# Mutations in a minibinder against the Ebg operon repressor

The target was the Ebg operon repressor from Gammaproteobacteria.

Target sequence: MTDNICFIDFHEPGSGYDAVDIDLARISKEIIDFYINQGVNRIGFIGGEDEPGKADIREVAFAEYGRLKQVVREEDIWRGGFSSSSGYELAKQMLAREDYPKALFVASDSIAIGVLRAIHERGLNIPQDISLISVNDIPTARFTFPPLSTVRIHSEMMGSQGVNLVYEKARDGRALPLLVFVPSKLKLRGTTR

Starting binder sequence: SKSEKNFKKAIEIIKEVLEKNPSILKKLKKEEAKQIIFTFGKDAVVLSNKPKSTQEAHIKKMKGALVEEFGLTPSEVKALEDGLKDAIDYINQ

Structure prediction before any mutation:
């Protein structure tokens, strides 16, 4: 028995189900290219994992393109939870090293709140000493100190497109699965140059 | 650490503001309330060692964003502003 199901904020190739998702490969390229255009040659990643032992899709997309562009080192990927507490502890681990990346891709705004705290506690200035870009554009990103440069995700549109796909498939009997990417936008604020 | 103790206290101060101002909570999703608590807690710690002018510039931006993002009234914004200032004062005493 197969239901008319549409995945939101996820897709699985070959599943046979529709999906509405964000294009993490495109987002990763945009962030990495932004940093490269500023002359950055070393970018770090601080992220989470929902399933132990499985790299998050954001980390995978970052590492693939970053390796291609030769701006990512394996020791500069930190993994923990999707929380500010995890971001704080991971950033402290990074800052404890003698040599660490000065430009960061942070998997979510929640993690970034903790990362900001750790950097400030070390007496470092953002973005002058370390810069970061995160993902989600949660409402409080506008008034972190400094305000957070982050990728805006259009969750409401993703939901409405998912409903449209379910309705269309039921109405028209569409056999082919569709994957719809909702565009995202990099919001440059105070955590980047 | 001292920073962690200060952060936890700042969080408790902001939680109390929200508890005493249910009209603010009604305008927030559950996750947004958590985000406000952690962001304000972090801001209190970070701002506590900045010049007063830097604190005031940030607070001005924060007040505008609270109105724009959540539709808070002037009195609701003031409650959160006062909470942040109280947290900073605690850290600096």
């Amino acid at each position: 028995m197969t239901d008319n199901i549409c995945f939101i904020d996820f897709h699985e190739p070959g599943s046979g189900y529709d999906a509405v998702d964000i294009d993490l490969a495109r987002i990763s390229k945009e962030i990495i290219d932004f940093y490269i255009n500023q002359g950055v040659n070393r970018i770090g990643f601080i992220g989470g994992e929902d399933e132990p032992g499985k790299a998050d899709i954001r980390e995978v997309a970052f590492a693939e393109y970053g390796r291609l562009k030769q701006v990512v080192r394996e020791e500069d990927i930190w993994r923990g939870g999707f929380s500010s507490s995890s971001g704080y502890e991971l950033a402290k681990q990074m800052l404890a090293r003698e040599d660490y990346p000065k430009a960061l891709f942070v998997a979510s705004d929640s993690i970034a709140i903790g990362v900001l705290r750790a950097i400030h506690e070390r007496g470092l200035n953002i973005p002058q000493d370390i810069s970061l870009i995160s993902v989600n554009d949660i409402p409080t990103a506008r008034f972190t100190f400094p305000p957070l440069s982050t990728v805006r995700i259009h969750s409401e549109m993703m939901g409405s497109q998912g409903v449209n796909l379910v309705y269309e498939k039921a109405r028209d009997g569409r056999a082919l699965p569709l994957l719809v990417f909702v565009p995202s936008k990099l919001k440059l604020r105070g955590t980047t140059r | 650490s001292k920073s962690e103790k200060n952060f936890k206290k700042a969080i408790e101060i902001i939680k109390e503001v929200l508890e005493k101002n249910p009209s603010i909570l009604k305008k927030l999703k559950k996750e947004e309330a958590k985000q406000i608590i952690f962001t304000f807690g972090k801001d209190a710690v970070v701002l506590s060692n900045k010049p007063k002018s830097t604190q005031e510039a940030h607070i001005k931006k924060m007040k505008g964003a609270l109105v724009e993002e959540f539709g808070l009234t002037p009195s609701e914004v003031k409650a959160l502003e006062d909470g942040l200032k109280d947290a900073i004062d605690y850290i600096n005493q």

All structures and binding effects described here came from computation rather than measurement.

## F38E

Our model suggested that F38E, in helix 3 of the binder, enhanced recognition of the target. The original phenylalanine only grazed target residues S84 and I113, whereas the glutamate formed a hydrogen bond with S84. A carboxylate is a good acceptor for a serine hydroxyl, so the gain probably came from exchanging an underused aromatic ring for a polar group with a partner. This variant became the template, the best design so far and the basis for further mutation.

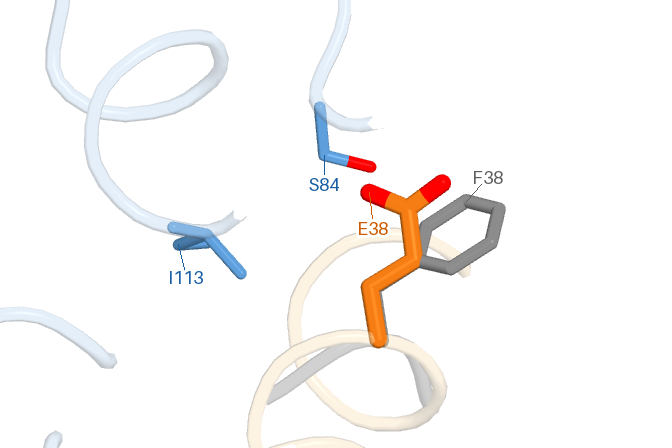
F38E beside target residues S84 and I113, with the old side chain in gray, the new one in orange and the target's residues in blue. Dashes in these pictures mark polar contacts in a single prediction; the text follows the consensus of the predictions, so the two can differ.

## E38H

Binding after E38H was predicted to be weaker. Histidine still formed a hydrogen bond with target S84, and a salt bridge appeared elsewhere between binder K29 and target E156, so the contacts did not explain the decline. The charge or flexibility of glutamate may have mattered in addition to the hydrogen bond. The template kept E38.

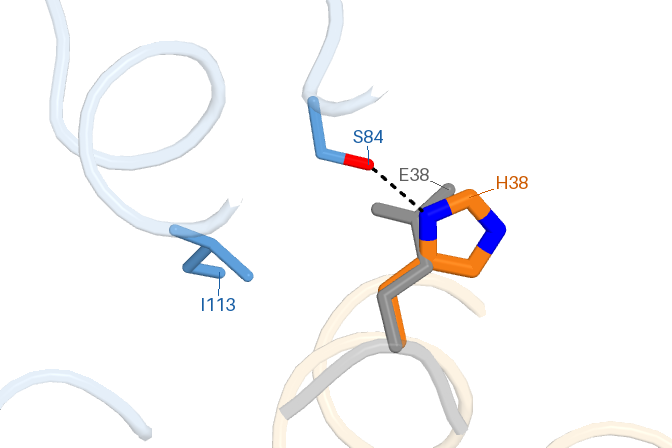
E38H with target residues S84 and I113.

## T39V

The T39V mutant was expected to bind the target more avidly than the template. In helix 3, threonine had hydrogen-bonded to target T140 and packed against T140, F143 and T144. Valine gave up T140, kept F143 and T144, and reached target I113. Binder Q35 and E38 also gained packing against target T140 and I113, respectively, while binder H58 lost its packing against F143.

Valine has nearly the shape of threonine, with a methyl group in place of the hydroxyl, and it probably better suited the nonpolar surface formed by target I113 and F143. T39V joined F38E in the template.

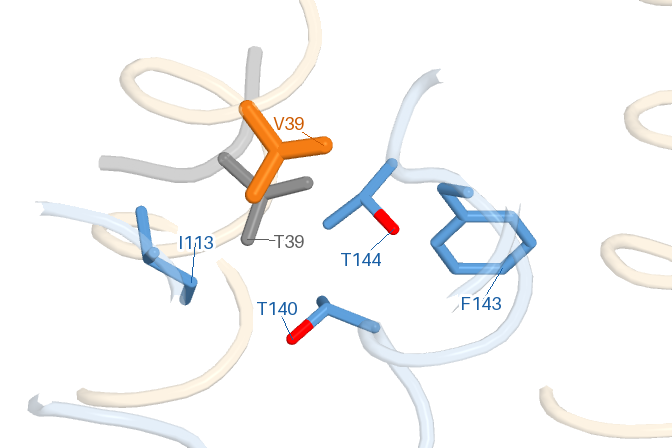
T39V among target residues I113, T140, F143 and T144.

## E32S and H58P

Our model suggested that E32S and H58P together severely hindered recognition of the target. At binder position 32 in helix 3, serine made only glancing contact with target P139 and T140, as glutamate had. At position 58 in helix 4, proline stayed against target F145 but lost the histidine's hydrogen bond to the F143 backbone. Binder T54 and M62 lost their packing against target F145 and F143, respectively, although binder I36 gained contact with T140 and F143.

Proline lacks the amide hydrogen that sustains a helix, making distortion of helix 4 a plausible cause, but neither mutation was tested alone. Both were discarded.

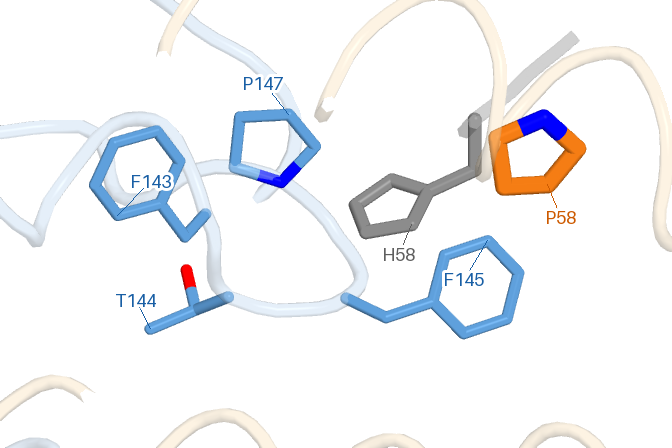
H58P with target residues F143, T144, F145 and P147.

## E69K

Predicted binding after E69K was much weaker. The glutamate, in helix 4, had rested against target P139 and R142 and formed a salt bridge with R142. With lysine, the binder could not be placed reliably on the target, leaving no new contacts to interpret. Reversing the charge presumably turned an attraction to the arginine into a repulsion. The template was unchanged.

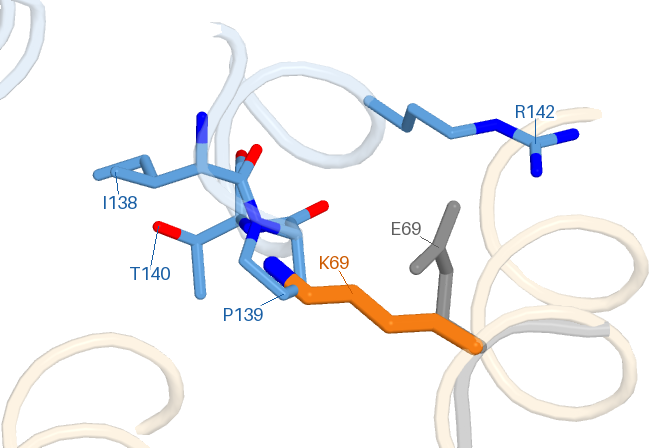
E69K, with the variant laid onto the template's pose, near target residues I138, P139, T140 and R142.

## A65W

The A65W mutant was expected to bind less avidly than the template. Alanine in helix 4 lay against target R142 and F143, and tryptophan contacted the same residues. Elsewhere, binder K42 gained packing against target T144, and binder E38 lost it against I113. The much larger side chain found no new partner and may have crowded a site where a methyl group let the helix approach closely. A65 was retained.

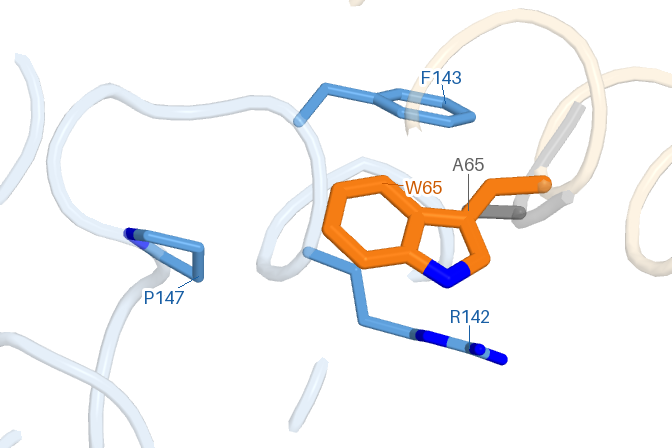
A65W beside target residues R142, F143 and P147.

## E69I

Our model indicated that E69I greatly hindered recognition of the target. No dependable bound arrangement emerged for this variant. Isoleucine could in principle pack against target P139, but it could not replace the glutamate's salt bridge with R142. Because this mutation introduced no positive charge, repulsion alone seemed insufficient to explain the sensitivity of the position. The template kept E69.

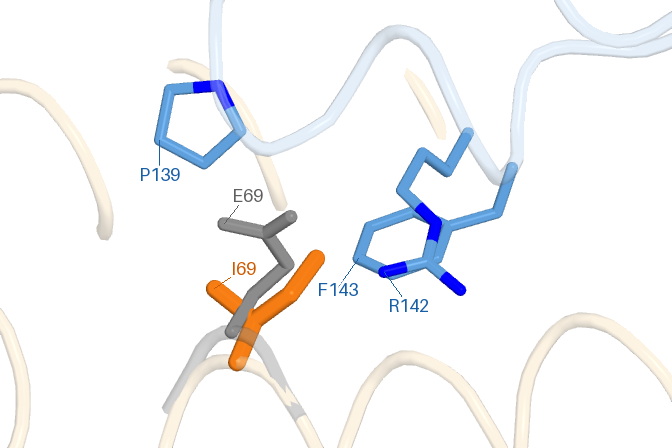
E69I with target residues P139, R142 and F143.

## E69D

Binding after E69D was computed to be far weaker. Aspartate preserved the salt bridge with target R142 but lost the packing that glutamate had made against P139 and R142. Binder E32 gained contact with P139, while binder E38 lost contact with target I113. Aspartate is shorter by one methylene group, which suggested that the site needed the reach and packing surface of glutamate as well as its charge. The mutation was not kept.

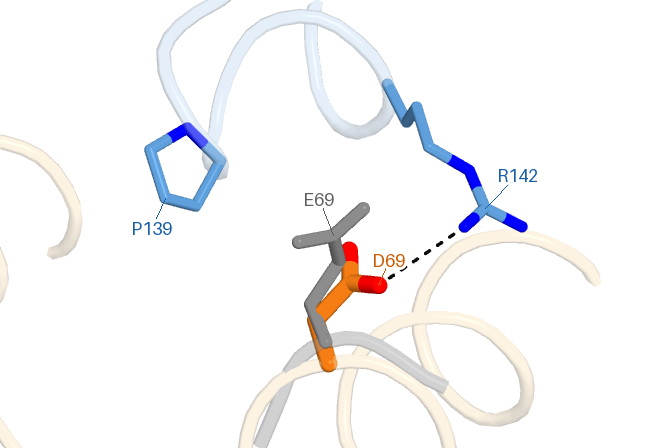
E69D next to target residues P139 and R142.

## D43L

The D43L mutant was predicted to bind less avidly than the template. Aspartate in helix 3 had packed against target T144 and hydrogen-bonded to the backbone of F145, whereas leucine merely brushed F143 and F145. The neighboring binder residue K42 also lost contact with target L116 and came close to the like-charged target R117. A leucine side chain cannot accept a hydrogen bond, and it apparently offered too little packing in return, even beside aromatic residues. D43 stayed in the template.

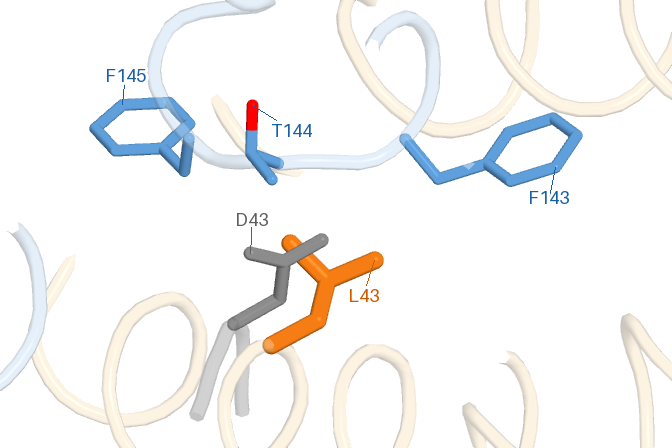
D43L alongside target residues F143, T144 and F145.

## V46S

Our model suggested that V46S did not appreciably affect recognition of the target. Valine in helix 3 had contacted target H120 and F145. Serine lost F145 but remained against H120 and added a hydrogen bond to it, so the polar interaction may have roughly offset the lost nonpolar packing. With no clear gain, the template kept V46.

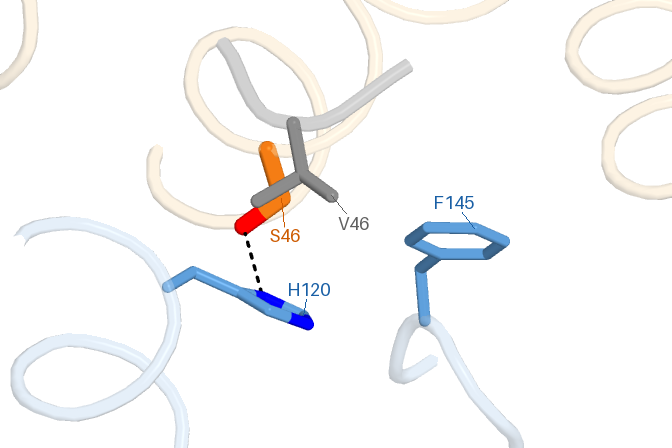
V46S with target residues H120 and F145.

## E32H

Modelled binding after E32H was about the same. Histidine packed against target P139, which glutamate had scarcely reached, and binder I36 gained contact with target T140 and F143. However, binder F7 lost its packing against target R117, and binder E38 lost both its hydrogen bond to S84 and its contact with I113. The gains and losses appeared to cancel, and the mutation was not carried forward.

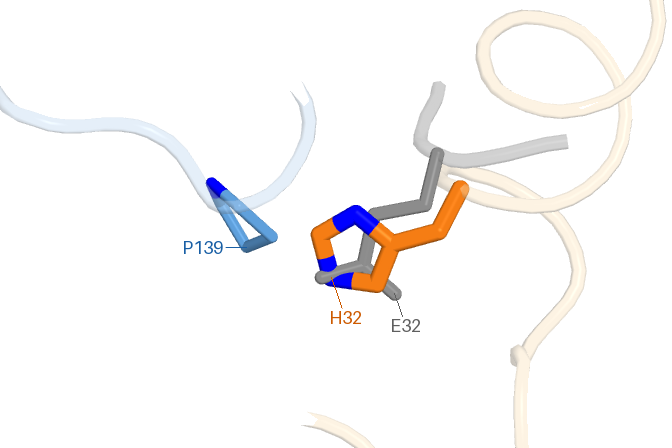
E32H beside target residue P139.

## Q35Y

The Q35Y mutant was expected to bind the target less avidly than the template. Glutamine in helix 3 had both packed against and hydrogen-bonded to target T140. Tyrosine spread across target S110, I138 and T140 without that bond, and binder E38 lost contact with I113. The broader packing probably failed to compensate for the polar interaction, or the rigid ring was harder to accommodate. Q35 was retained.

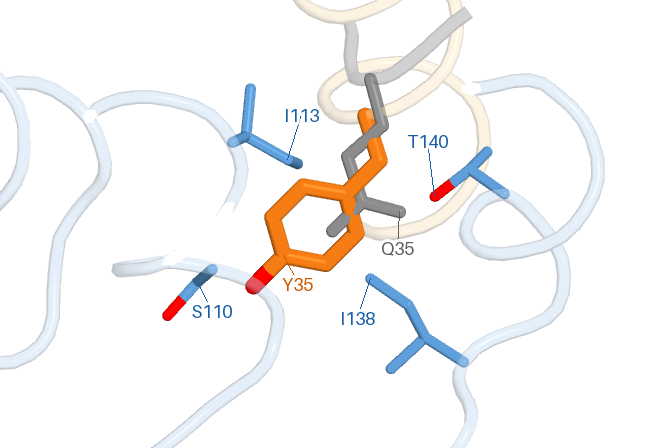
Q35Y among target residues S110, I113, I138 and T140.

## A65F

Our model suggested that A65F strongly hindered recognition of the target. Like alanine, phenylalanine contacted target R142 and F143, but binder E69 no longer packed against R142, and binder E38 lost contact with target I113. Position 65 lies one helical turn from E69, so the ring may have disturbed that sensitive neighbor. Together with A65W, this result pointed to limited room for aromatic side chains here. The template again kept alanine.

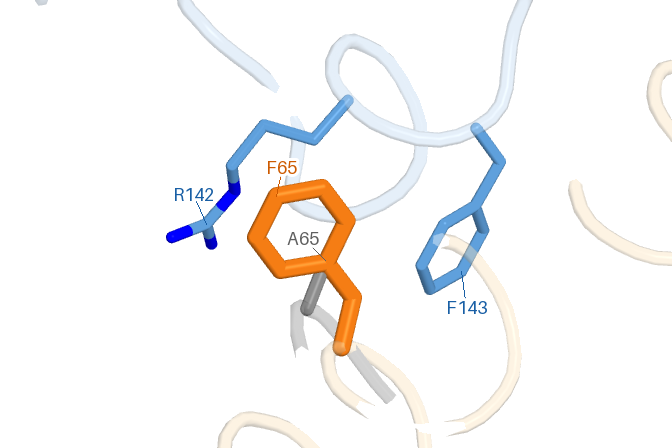
A65F with target residues R142 and F143.

## H58P and E69N

Binding after the combination of H58P and E69N was predicted to be much weaker. In the template, H58 had bonded to the backbone of target F143 and lain against F145, while E69 had engaged P139 and R142. The variant yielded no trustworthy model of the complex. Proline may have disrupted helix 4, and neutral asparagine could not form a salt bridge, but their contributions could not be separated. Neither mutation was adopted.

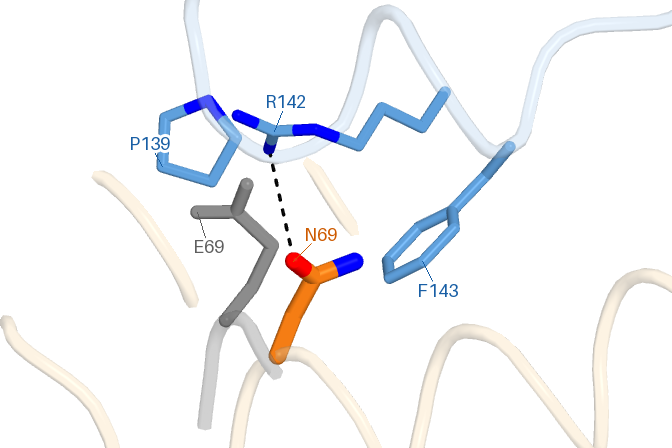
E69N near target residues P139, R142 and F143.

## F7Y and K61I

The mutant carrying F7Y and K61I was expected to bind far more avidly than the template. In helix 1, tyrosine packed against target R117 as phenylalanine had. In helix 4, lysine had made no persistent contact with the target, whereas isoleucine settled against P147. Binder K42, D43 and H58 gained packing against target T144, F145 and F143, respectively, while binder E38 lost it against I113.

A nonpolar side chain suits a proline ring, and I61 may have helped seat the binder along this target loop. The added hydroxyl of Y7 could also have contributed, and no variant separated the two effects. Both mutations entered the template.

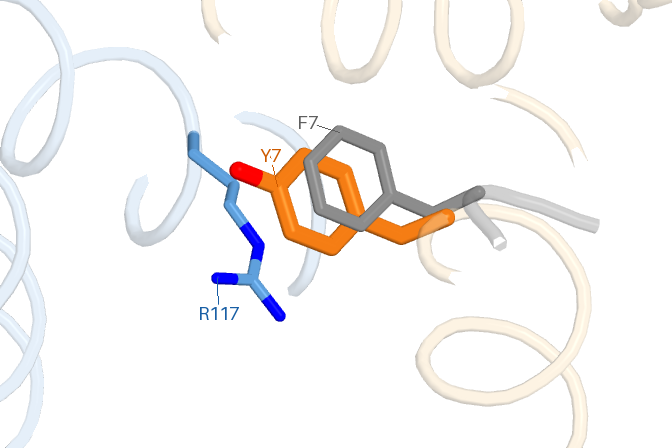
F7Y beside target residue R117.

## F7Y, F38E, T39V and K61I combined

The best design overall carried F7Y, F38E, T39V and K61I. It was predicted to bind far better than the starting design, and its interface was modelled with confidence.

Final binder sequence: SKSEKNYKKAIEIIKEVLEKNPSILKKLKKEEAKQIIEVFGKDAVVLSNKPKSTQEAHIKIMKGALVEEFGLTPSEVKALEDGLKDAIDYINQ

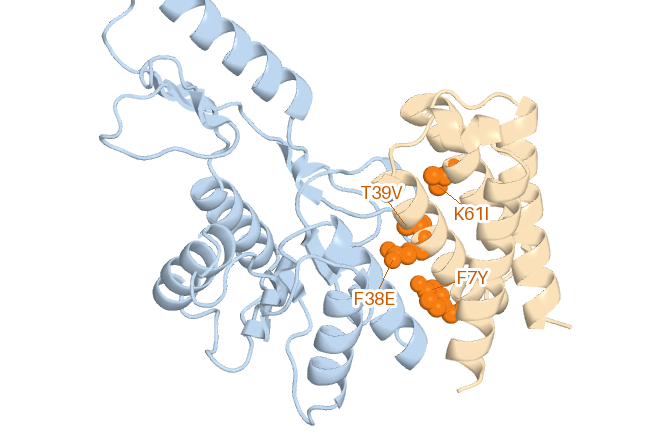
The whole final complex, with the target in pale blue, the binder in pale orange and the side chains that differ from the start as orange spheres.

## What the predictions favored

Binder helices 3 and 4 carried most of the interface, centered on the target segment from P139 to P147. Binder V39, F40, H58, M62, A65, L66 and F70 surrounded target F143, while binder D43, V46, L47, K50, T54 and H58 contacted target F145. In this largely nonpolar region, the predictions favored valine over threonine at binder position 39 and a small residue at 65. They also favored isoleucine at 61, against target P147, when paired with tyrosine at 7, against target R117.

The preferred polar residues matched their partners in both chemistry and reach. On the binder, these were glutamate at 69 for target R142, aspartate at 43 for the F145 backbone, glutamate at 38 for S84 and glutamine at 35 for T140. Binder positions 32 and 46 were more permissive, tolerating histidine and serine, respectively.

The predictions argued against shortening binder E69 or removing or reversing its charge, and against aromatic bulk at 65, tyrosine at 35, phenylalanine or histidine at 38, and leucine at 43. Proline at 58 also appeared best avoided in favor of the histidine that bonded to the target's F143 backbone, although it was examined only alongside other mutations.